# A nanobody against a bacterial cupin type-2 domain-containing protein

The target is a cupin type-2 domain-containing protein from bacteria, and the binder is a nanobody, numbered here sequentially along its chain.

Target sequence: MEIEELKNSIFDIGEKNDAYAQYFIGQSYLKALSTKQILIFNVTFEPGCRNNWHIHKANKGGGQILICVAGKGWYQEWGKEAQLLQPGDVVNIPADVKHWHGATKDSWFSHLAIDVPGENKSTEWCEPVVEDYEKL

Starting nanobody sequence: QVQLQESGGGLVQAGGSLRLSCAASGITSRFTVWAWYRQTPGKQRERIAIITYRGNTAYVDSVKGRFTISRDDAKNTMYLQMNSLIPEDTAVYYCNLIEIIEGAFQHFWGRGTQVTVSS

A model of the two together, with the target as the first chain:
Amino acid sequence: MEIEELKNSIFDIGEKNDAYAQYFIGQSYLKALSTKQILIFNVTFEPGCRNNWHIHKANKGGGQILICVAGKGWYQEWGKEAQLLQPGDVVNIPADVKHWHGATKDSWFSHLAIDVPGENKSTEWCEPVVEDYEKL
Amino acid sequence: QVQLQESGGGLVQAGGSLRLSCAASGITSRFTVWAWYRQTPGKQRERIAIITYRGNTAYVDSVKGRFTISRDDAKNTMYLQMNSLIPEDTAVYYCNLIEIIEGAFQHFWGRGTQVTVSS
Repeated sequence: MEIEELKNSIFDIGEKNDAYAQYFIGQSYLKALSTKQILIFNVTFEPGCRNNWHIHKANKGGGQILICVAGKGWYQEWGKEAQLLQPGDVVNIPADVKHWHGATKDSWFSHLAIDVPGENKSTEWCEPVVEDYEKL
Repeated sequence: QVQLQESGGGLVQAGGSLRLSCAASGITSRFTVWAWYRQTPGKQRERIAIITYRGNTAYVDSVKGRFTISRDDAKNTMYLQMNSLIPEDTAVYYCNLIEIIEGAFQHFWGRGTQVTVSS
């Protein structure tokens, strides 16, 4: 997706994320949409930008929901094929499942991120996604 | 790794005040959300106050008007000013920090600090 397709998104892409984060490759943008009852952010990835392999841990509930709103992206669970994401796609990311997500090599990508309620939630960050991304 | 250290808990008479602090080290993103939770024995932790990286706040009804959450980003510290304390405020108070990294929500917790309000 080019910058013109981003103009067609109904959600503001927000502010540039810090380039020093050790948990991803590339550049992203964040906009808080709701912070009262449940956290909802709009997250925008430049082409090639993706987070590291990671796990949302919880004793009960937890995980994360993605709602794809613009461009093209990838979602992959450890040991499974990567899933192409397009606007309107919804991903229910379970707690305790190793996964990653981000933009395709040639497109911007935006999704809503919804923090699913749970007990004793934490995130375990794993290795950068390099070889698995190169195959796509 | 983010580490959180609460301080300022203790014993106080009803009607009194306390100020809780939570200092963080190891923060790697400016997109952070801080919260205070409290827990009484036999009950689940309850989020009582939240403050976003833009300074927007929210409170549960039971503390609204009596408690004030604030943050000092230069010191990487969150505060809870607790006024007009009542015995029902007796609980362990937990600091919670959420870093938003690339669309992931990374939760960190302090060890908790006891607040006891005597009548």

The structures and binding effects below are all computed by a structural model: they are likely, but nobody has verified them by measurement.

## CDR2 beside the target's Thr35

Thr52 sits in the nanobody's CDR2, where it rests against the target's Thr35. Can you tell me, please, whether binding to the target gets worse or better with the p.Thr52Ser variant?

Better, most likely, and by a large margin. Ser52 still touches the target's Thr35, and the nearby binder residue Ala58 now reaches the target's Lys36. Serine is smaller by one methyl group, which may ease the fit, but the contacts alone don't account for so large a gain. The substitution is carried forward.

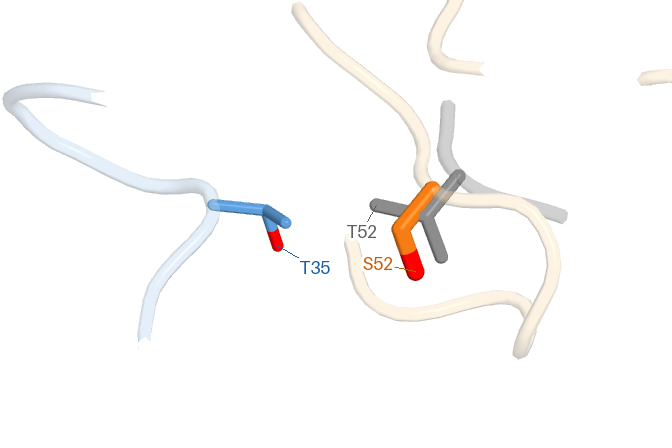
p.Thr52Ser beside the target's Thr35, with the old side chain in gray, the new one in orange and the target's residues in blue. Dashes in these pictures mark polar contacts in a single prediction; the discussion ignores those that don't recur across predictions.

## The CDR3 and CDR1 side chains

Phe105, in CDR3, lies against the target's Leu39, Phe41, Ala113, Ile114 and Asp115, while its backbone hydrogen-bonds to Thr123. Characterise the binding outcome of p.Phe105Lys.

Severely impaired binding, by the model's estimate. The model can't place this variant on the target with any confidence, so there are no new contacts to read. Lysine probably fails because it puts a positive charge where an aromatic ring met a largely greasy surface. Phe105 stays.

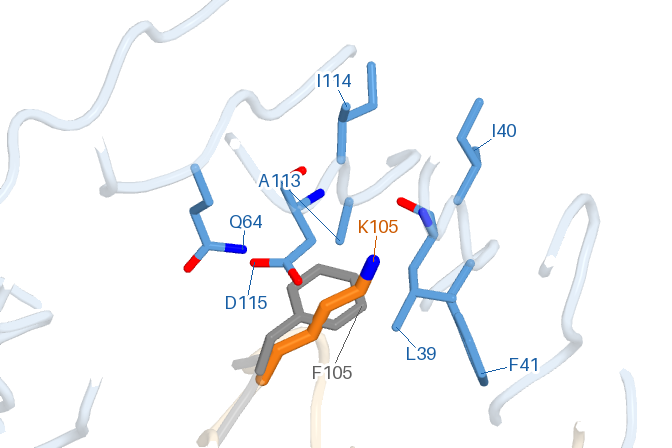
p.Phe105Lys, laid onto the earlier design's pose, near the target's Leu39, Ile40, Phe41, Gln64, Ala113, Ile114 and Asp115.

Phe31, in CDR1, covers the target's Glu15, Lys16, Asn17 and Leu30. Judge the p.Phe31Ala variant: does binding to the target drop?

Yes, it is predicted to drop sharply. Ala31 only grazes the target's Leu30, and the neighbouring binder residue Arg30 loses its salt bridge with Glu15. Alanine is probably too small to replace the ring's contacts here. The best design so far keeps Phe31.

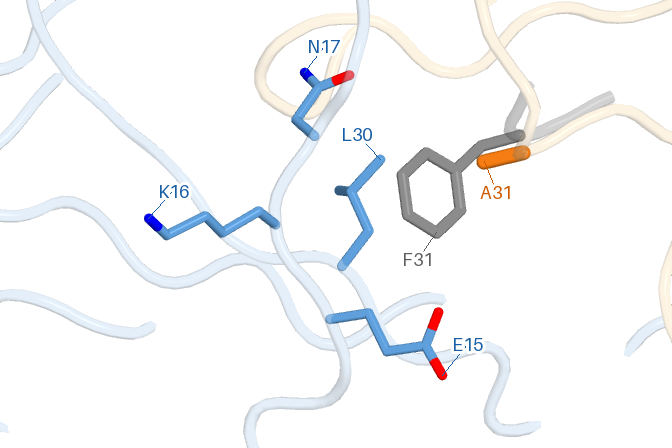
p.Phe31Ala near the target's Glu15, Lys16, Asn17 and Leu30.

Glu102, in CDR3, sits against the target's Phe24, Phe45 and Asn51. Its side chain hydrogen-bonds to Ser28 and its backbone to Asn51. Rate p.Glu102Gln: helps, hurts, or neutral?

Neutral, as far as the model can tell. Gln102 keeps the same neighbours, and its side chain now bonds to the backbone of the target's Asn51 while only touching Ser28. Losing the negative charge seems to cost little, perhaps because glutamine is still polar and about as long. The substitution is not kept.

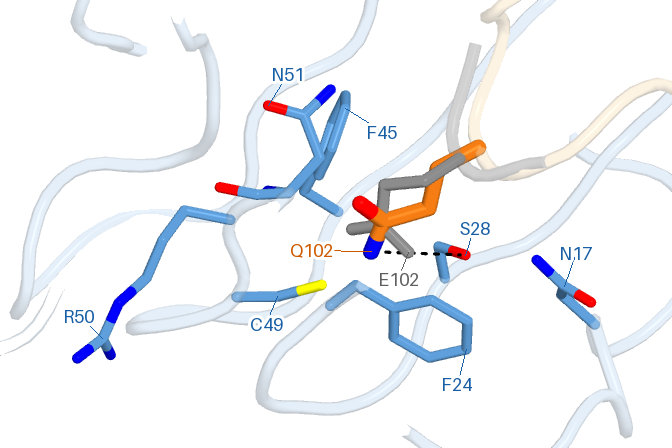
p.Glu102Gln near the target's Asn17, Phe24, Ser28, Phe45, Cys49, Arg50 and Asn51.

Back in CDR1, Phe31 still covers the target's Glu15, Lys16, Asn17 and Leu30. If it isn't too much trouble, could you let me know whether p.Phe31Leu is likely to hurt the interaction with the target?

Yes, it likely hurts it badly. Leu31 holds on to Asn17 and Leu30 but leaves Glu15 and Lys16. Elsewhere, the binder's Arg30 loses its salt bridge with Glu15, and its Val33 leaves Leu39. Leucine is greasy but lacks the flat ring, which may be what this spot uses. Phe31 remains.

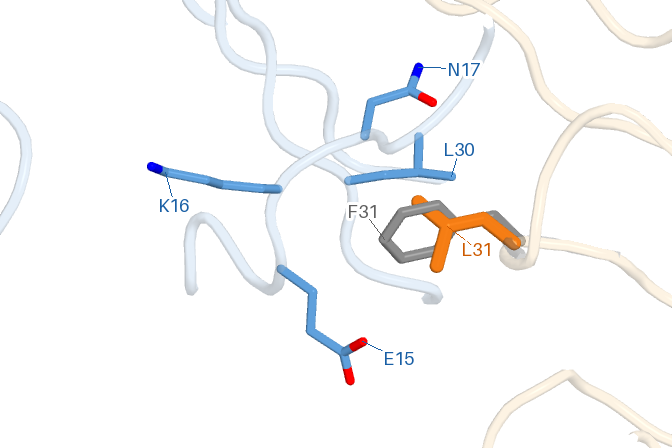
p.Phe31Leu near the target's Glu15, Lys16, Asn17 and Leu30.

Tyrosine would keep the ring at that CDR1 position and add a hydroxyl. With Phe31 touching the same four target residues as before, is p.Phe31Tyr something I'd regret ordering, binding-wise?

Probably; predicted binding gets much worse. Tyr31 touches only the target's Leu30, and the binder's Tyr53 loses its hydrogen bond to the backbone of Ala32. The extra polar group may not be welcome here, so an aromatic ring alone is not enough. This variant is dropped too.

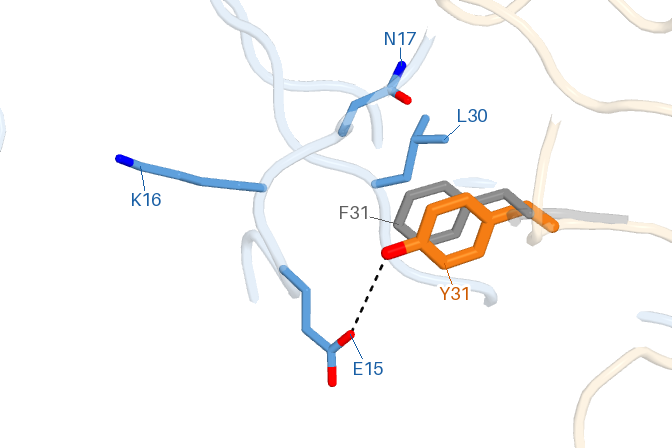
p.Phe31Tyr near the target's Glu15, Lys16, Asn17 and Leu30.

## From the CDR2 edge to the CDR3 tip

Two substitutions now come together. Ala58, in CDR2, touches the target's Lys36; Gln106, in CDR3, touches Thr123 and hydrogen-bonds to Trp125. Can you tell me, please, whether binding to the target gets worse or better with the p.Ala58Phe and p.Gln106Thr variant?

Better, most likely. Phe58 spreads over the target's Lys36 and Gln37, while Thr106 keeps Thr123 but gives up the bond to Trp125. The larger surface of Phe58 may help, though the pair was not separated and neither can take the credit. Both are carried forward.

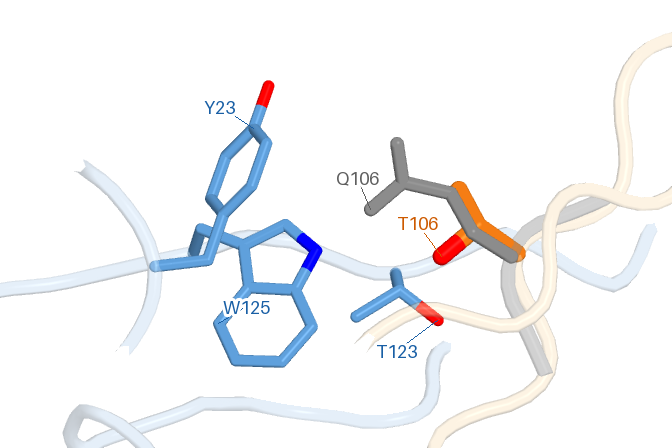
p.Gln106Thr near the target's Tyr23, Thr123 and Trp125.

Ala104, in CDR3, touches the target's Trp125. Characterise the binding outcome of p.Ala104Val.

Improved binding, the model predicts. Val104 reaches His54 as well as Trp125, and the neighbouring Glu102 gains contact with Ser28 and a hydrogen bond to the backbone of Asn51. Valine's modest extra bulk probably fills space that alanine left open. It joins the best design so far.

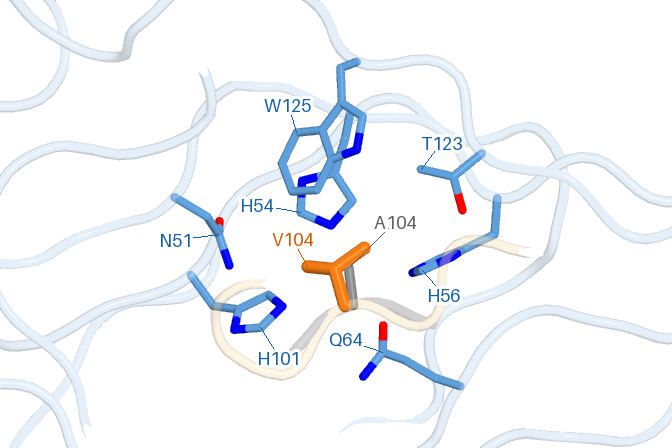
p.Ala104Val near the target's Asn51, His54, His56, Gln64, His101, Thr123 and Trp125.

## CDR1 and CDR3 in the updated design

Phe31 still touches the target's Glu15, Lys16, Asn17 and Leu30 in this updated background. Judge the p.Phe31Met variant: does binding to the target drop?

No, it is expected to hold steady. Met31 keeps Glu15 and Leu30, yet the binder's Arg30 loses both its salt bridge with Glu15 and its bond to the backbone of Lys16, and Val33 leaves Leu39. Those losses would suggest a penalty, so the contacts don't explain the result. Phe31 stays.

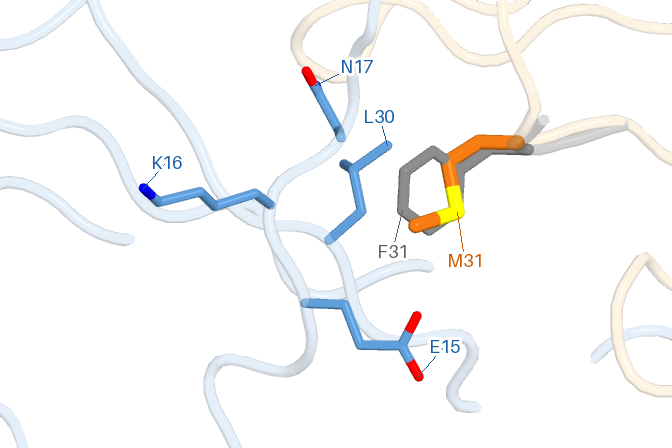
p.Phe31Met near the target's Glu15, Lys16, Asn17 and Leu30.

Glu102 now touches the target's Phe24, Ser28, Phe45 and Asn51, with hydrogen bonds to Ser28 and Asn51. Rate p.Glu102Asn: helps, hurts, or neutral?

Helps, according to the prediction. Asn102 keeps its bond to Ser28 and now bonds to Asn51's side chain as well as its backbone. Some contacts are lost elsewhere, including the binder's Arg30 salt bridge with Asp18. A short, uncharged amide seems to suit these polar partners; glutamine, one carbon longer, was neutral in an earlier background. Asn102 is carried forward.

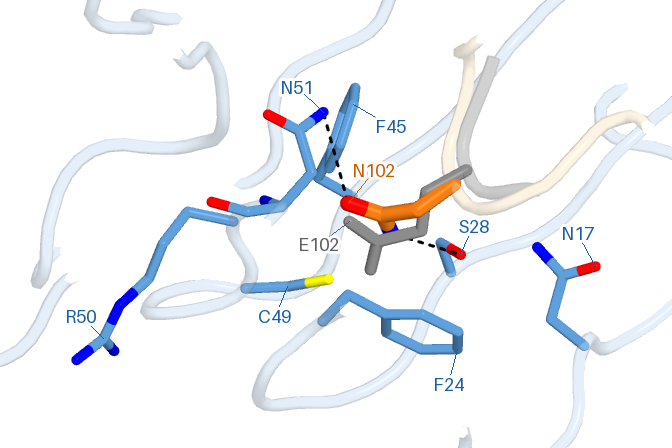
p.Glu102Asn near the target's Asn17, Phe24, Ser28, Phe45, Cys49, Arg50 and Asn51.

Val104 now touches the target's Asn51, His54 and Trp125. If it isn't too much trouble, could you let me know whether p.Val104Phe is likely to hurt the interaction with the target?

Yes, it likely hurts it badly. Phe104 actually gains contact with His56 and Thr123, but the neighbouring Phe105 loses its touch and backbone hydrogen bond with Gln64. The ring is probably too bulky for this spot. Val104 stays.

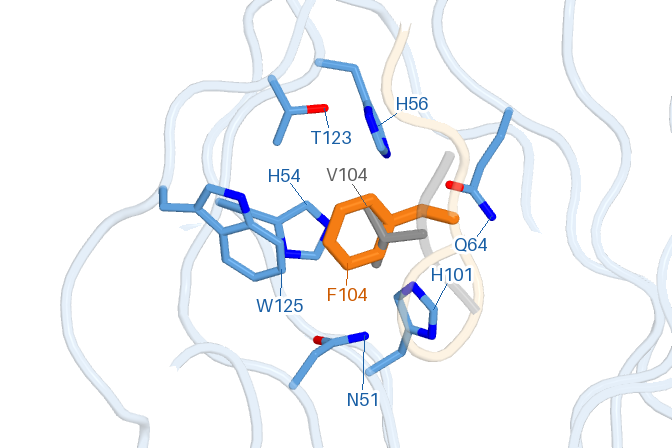
p.Val104Phe near the target's Asn51, His54, His56, Gln64, His101, Thr123 and Trp125.

Phe31 still makes its four contacts, with Glu15, Lys16, Asn17 and Leu30, and alanine gets a second try in the improved background. Is p.Phe31Ala something I'd regret ordering, binding-wise?

Not really; predicted binding is unchanged. Ala31 just brushes the target's Asn17 and Leu30, and bonds from the binder's Arg30 and Tyr53 are lost. New contacts form nearby, such as a backbone bond from Ile100 to Asn17, and may compensate. The best design so far keeps Phe31.

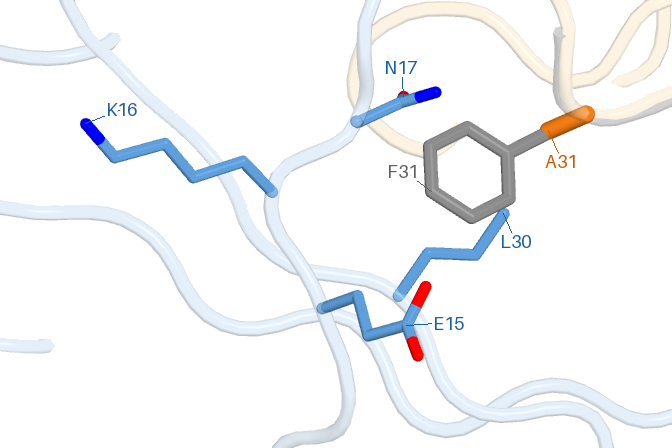
p.Phe31Ala, in the updated design, near the target's Glu15, Lys16, Asn17 and Leu30.

## CDR3 against the target's strands

Ser52 touches the target's Thr35. Phe105 covers Leu39, Phe41, Gln64, Ala113, Ile114 and Asp115, with backbone bonds to Gln64 and Thr123. Can you tell me, please, whether binding to the target gets worse or better with the p.Ser52Thr and p.Phe105Ser variant?

Worse, most likely, and by a lot. Thr52 keeps its contact, whereas Ser105 retains only the backbone bond to Thr123. Serine is small and polar, so the lost ring is a plausible cause, though the two substitutions were not separated. Neither is kept.

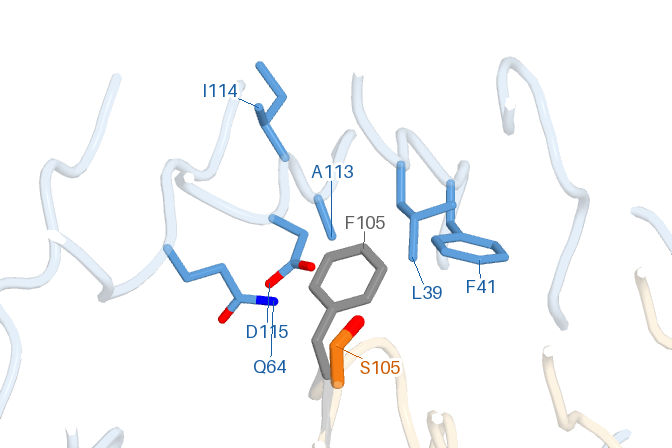
p.Phe105Ser near the target's Leu39, Phe41, Gln64, Ala113, Ile114 and Asp115.

Val104 sits against the target's Asn51, His54 and Trp125. Characterise the binding outcome of p.Val104Met.

Impaired binding, the model predicts. Met104 touches the same three residues, and the binder's Arg30 even regains a salt bridge with Asp18, but Phe105 loses its backbone bond to Gln64. Methionine's longer side chain may fit less well. Val104 stays.

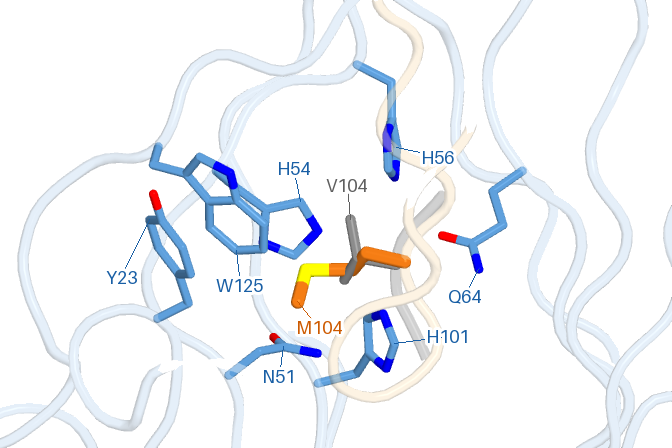
p.Val104Met near the target's Tyr23, Asn51, His54, His56, Gln64, His101 and Trp125.

From the same Val104 contacts, and with Thr106 touching the target's Thr123, two substitutions arrive together. Judge the p.Val104Gly and p.Thr106Val variant: does binding to the target drop?

Yes, it is predicted to drop. Gly104 barely reaches His56 and Gln64, while Val106 adds Trp125 to its contact with Thr123. Glycine has no side chain to fill the space, a likely contributor, but the pair can't be untangled. Both are set aside.

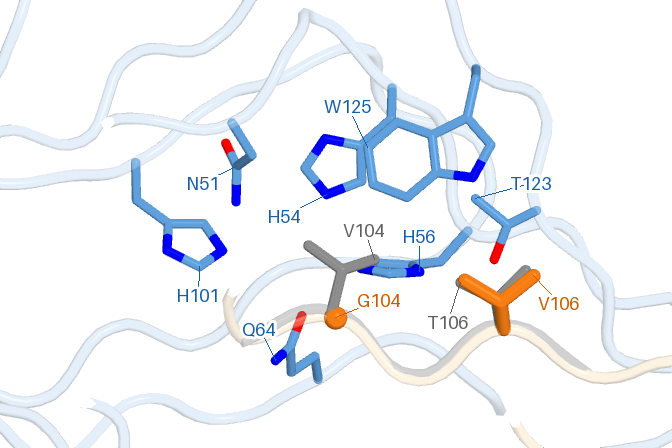
p.Val104Gly and p.Thr106Val near the target's Asn51, His54, His56, Gln64, His101, Thr123 and Trp125.

The overall best design therefore carries p.Thr52Ser, p.Ala58Phe, p.Glu102Asn, p.Ala104Val and p.Gln106Thr, and its predicted binding is far better than the start's.

Final nanobody sequence: QVQLQESGGGLVQAGGSLRLSCAASGITSRFTVWAWYRQTPGKQRERIAIISYRGNTFYVDSVKGRFTISRDDAKNTMYLQMNSLIPEDTAVYYCNLIEIINGVFTHFWGRGTQVTVSS

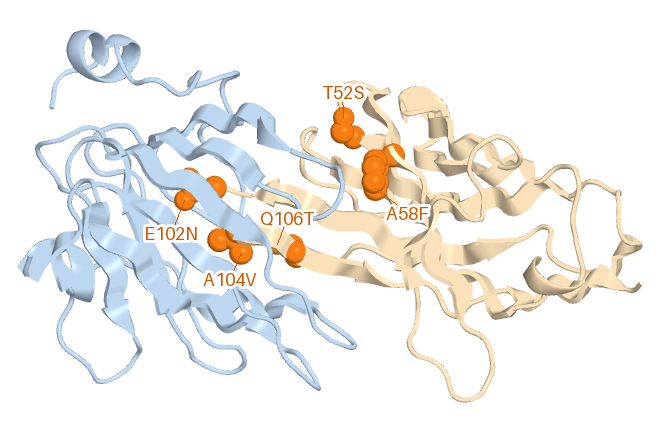
The whole final complex, with the target in pale blue, the binder in pale orange and the side chains that differ from the start as orange spheres.

## What this target wants from a binder

What do the predictions favor? Above all, a large aromatic side chain at binder position 105, against the target's Leu39, Phe41, Ala113 and Ile114. Lysine there is predicted to be very damaging, and serine probably is too, though it was tested alongside another change.

At position 104, they favor a mid-sized greasy side chain. Valine outranks alanine, phenylalanine and methionine; glycine also looks poor, with the doubt that it came paired. More contact is not always better here.

At position 102, a short, uncharged amide that can bond with Ser28 and Asn51 is favored. At position 52, serine beats threonine, for reasons the contacts leave open. Phe58 and Thr106 are favored as a pair, their separate worth unknown.

Position 31 calls for caution. Phenylalanine was never beaten, but alanine went from very harmful to neutral as the rest of the design changed, so a substitution's predicted effect is worth rechecking in each new background.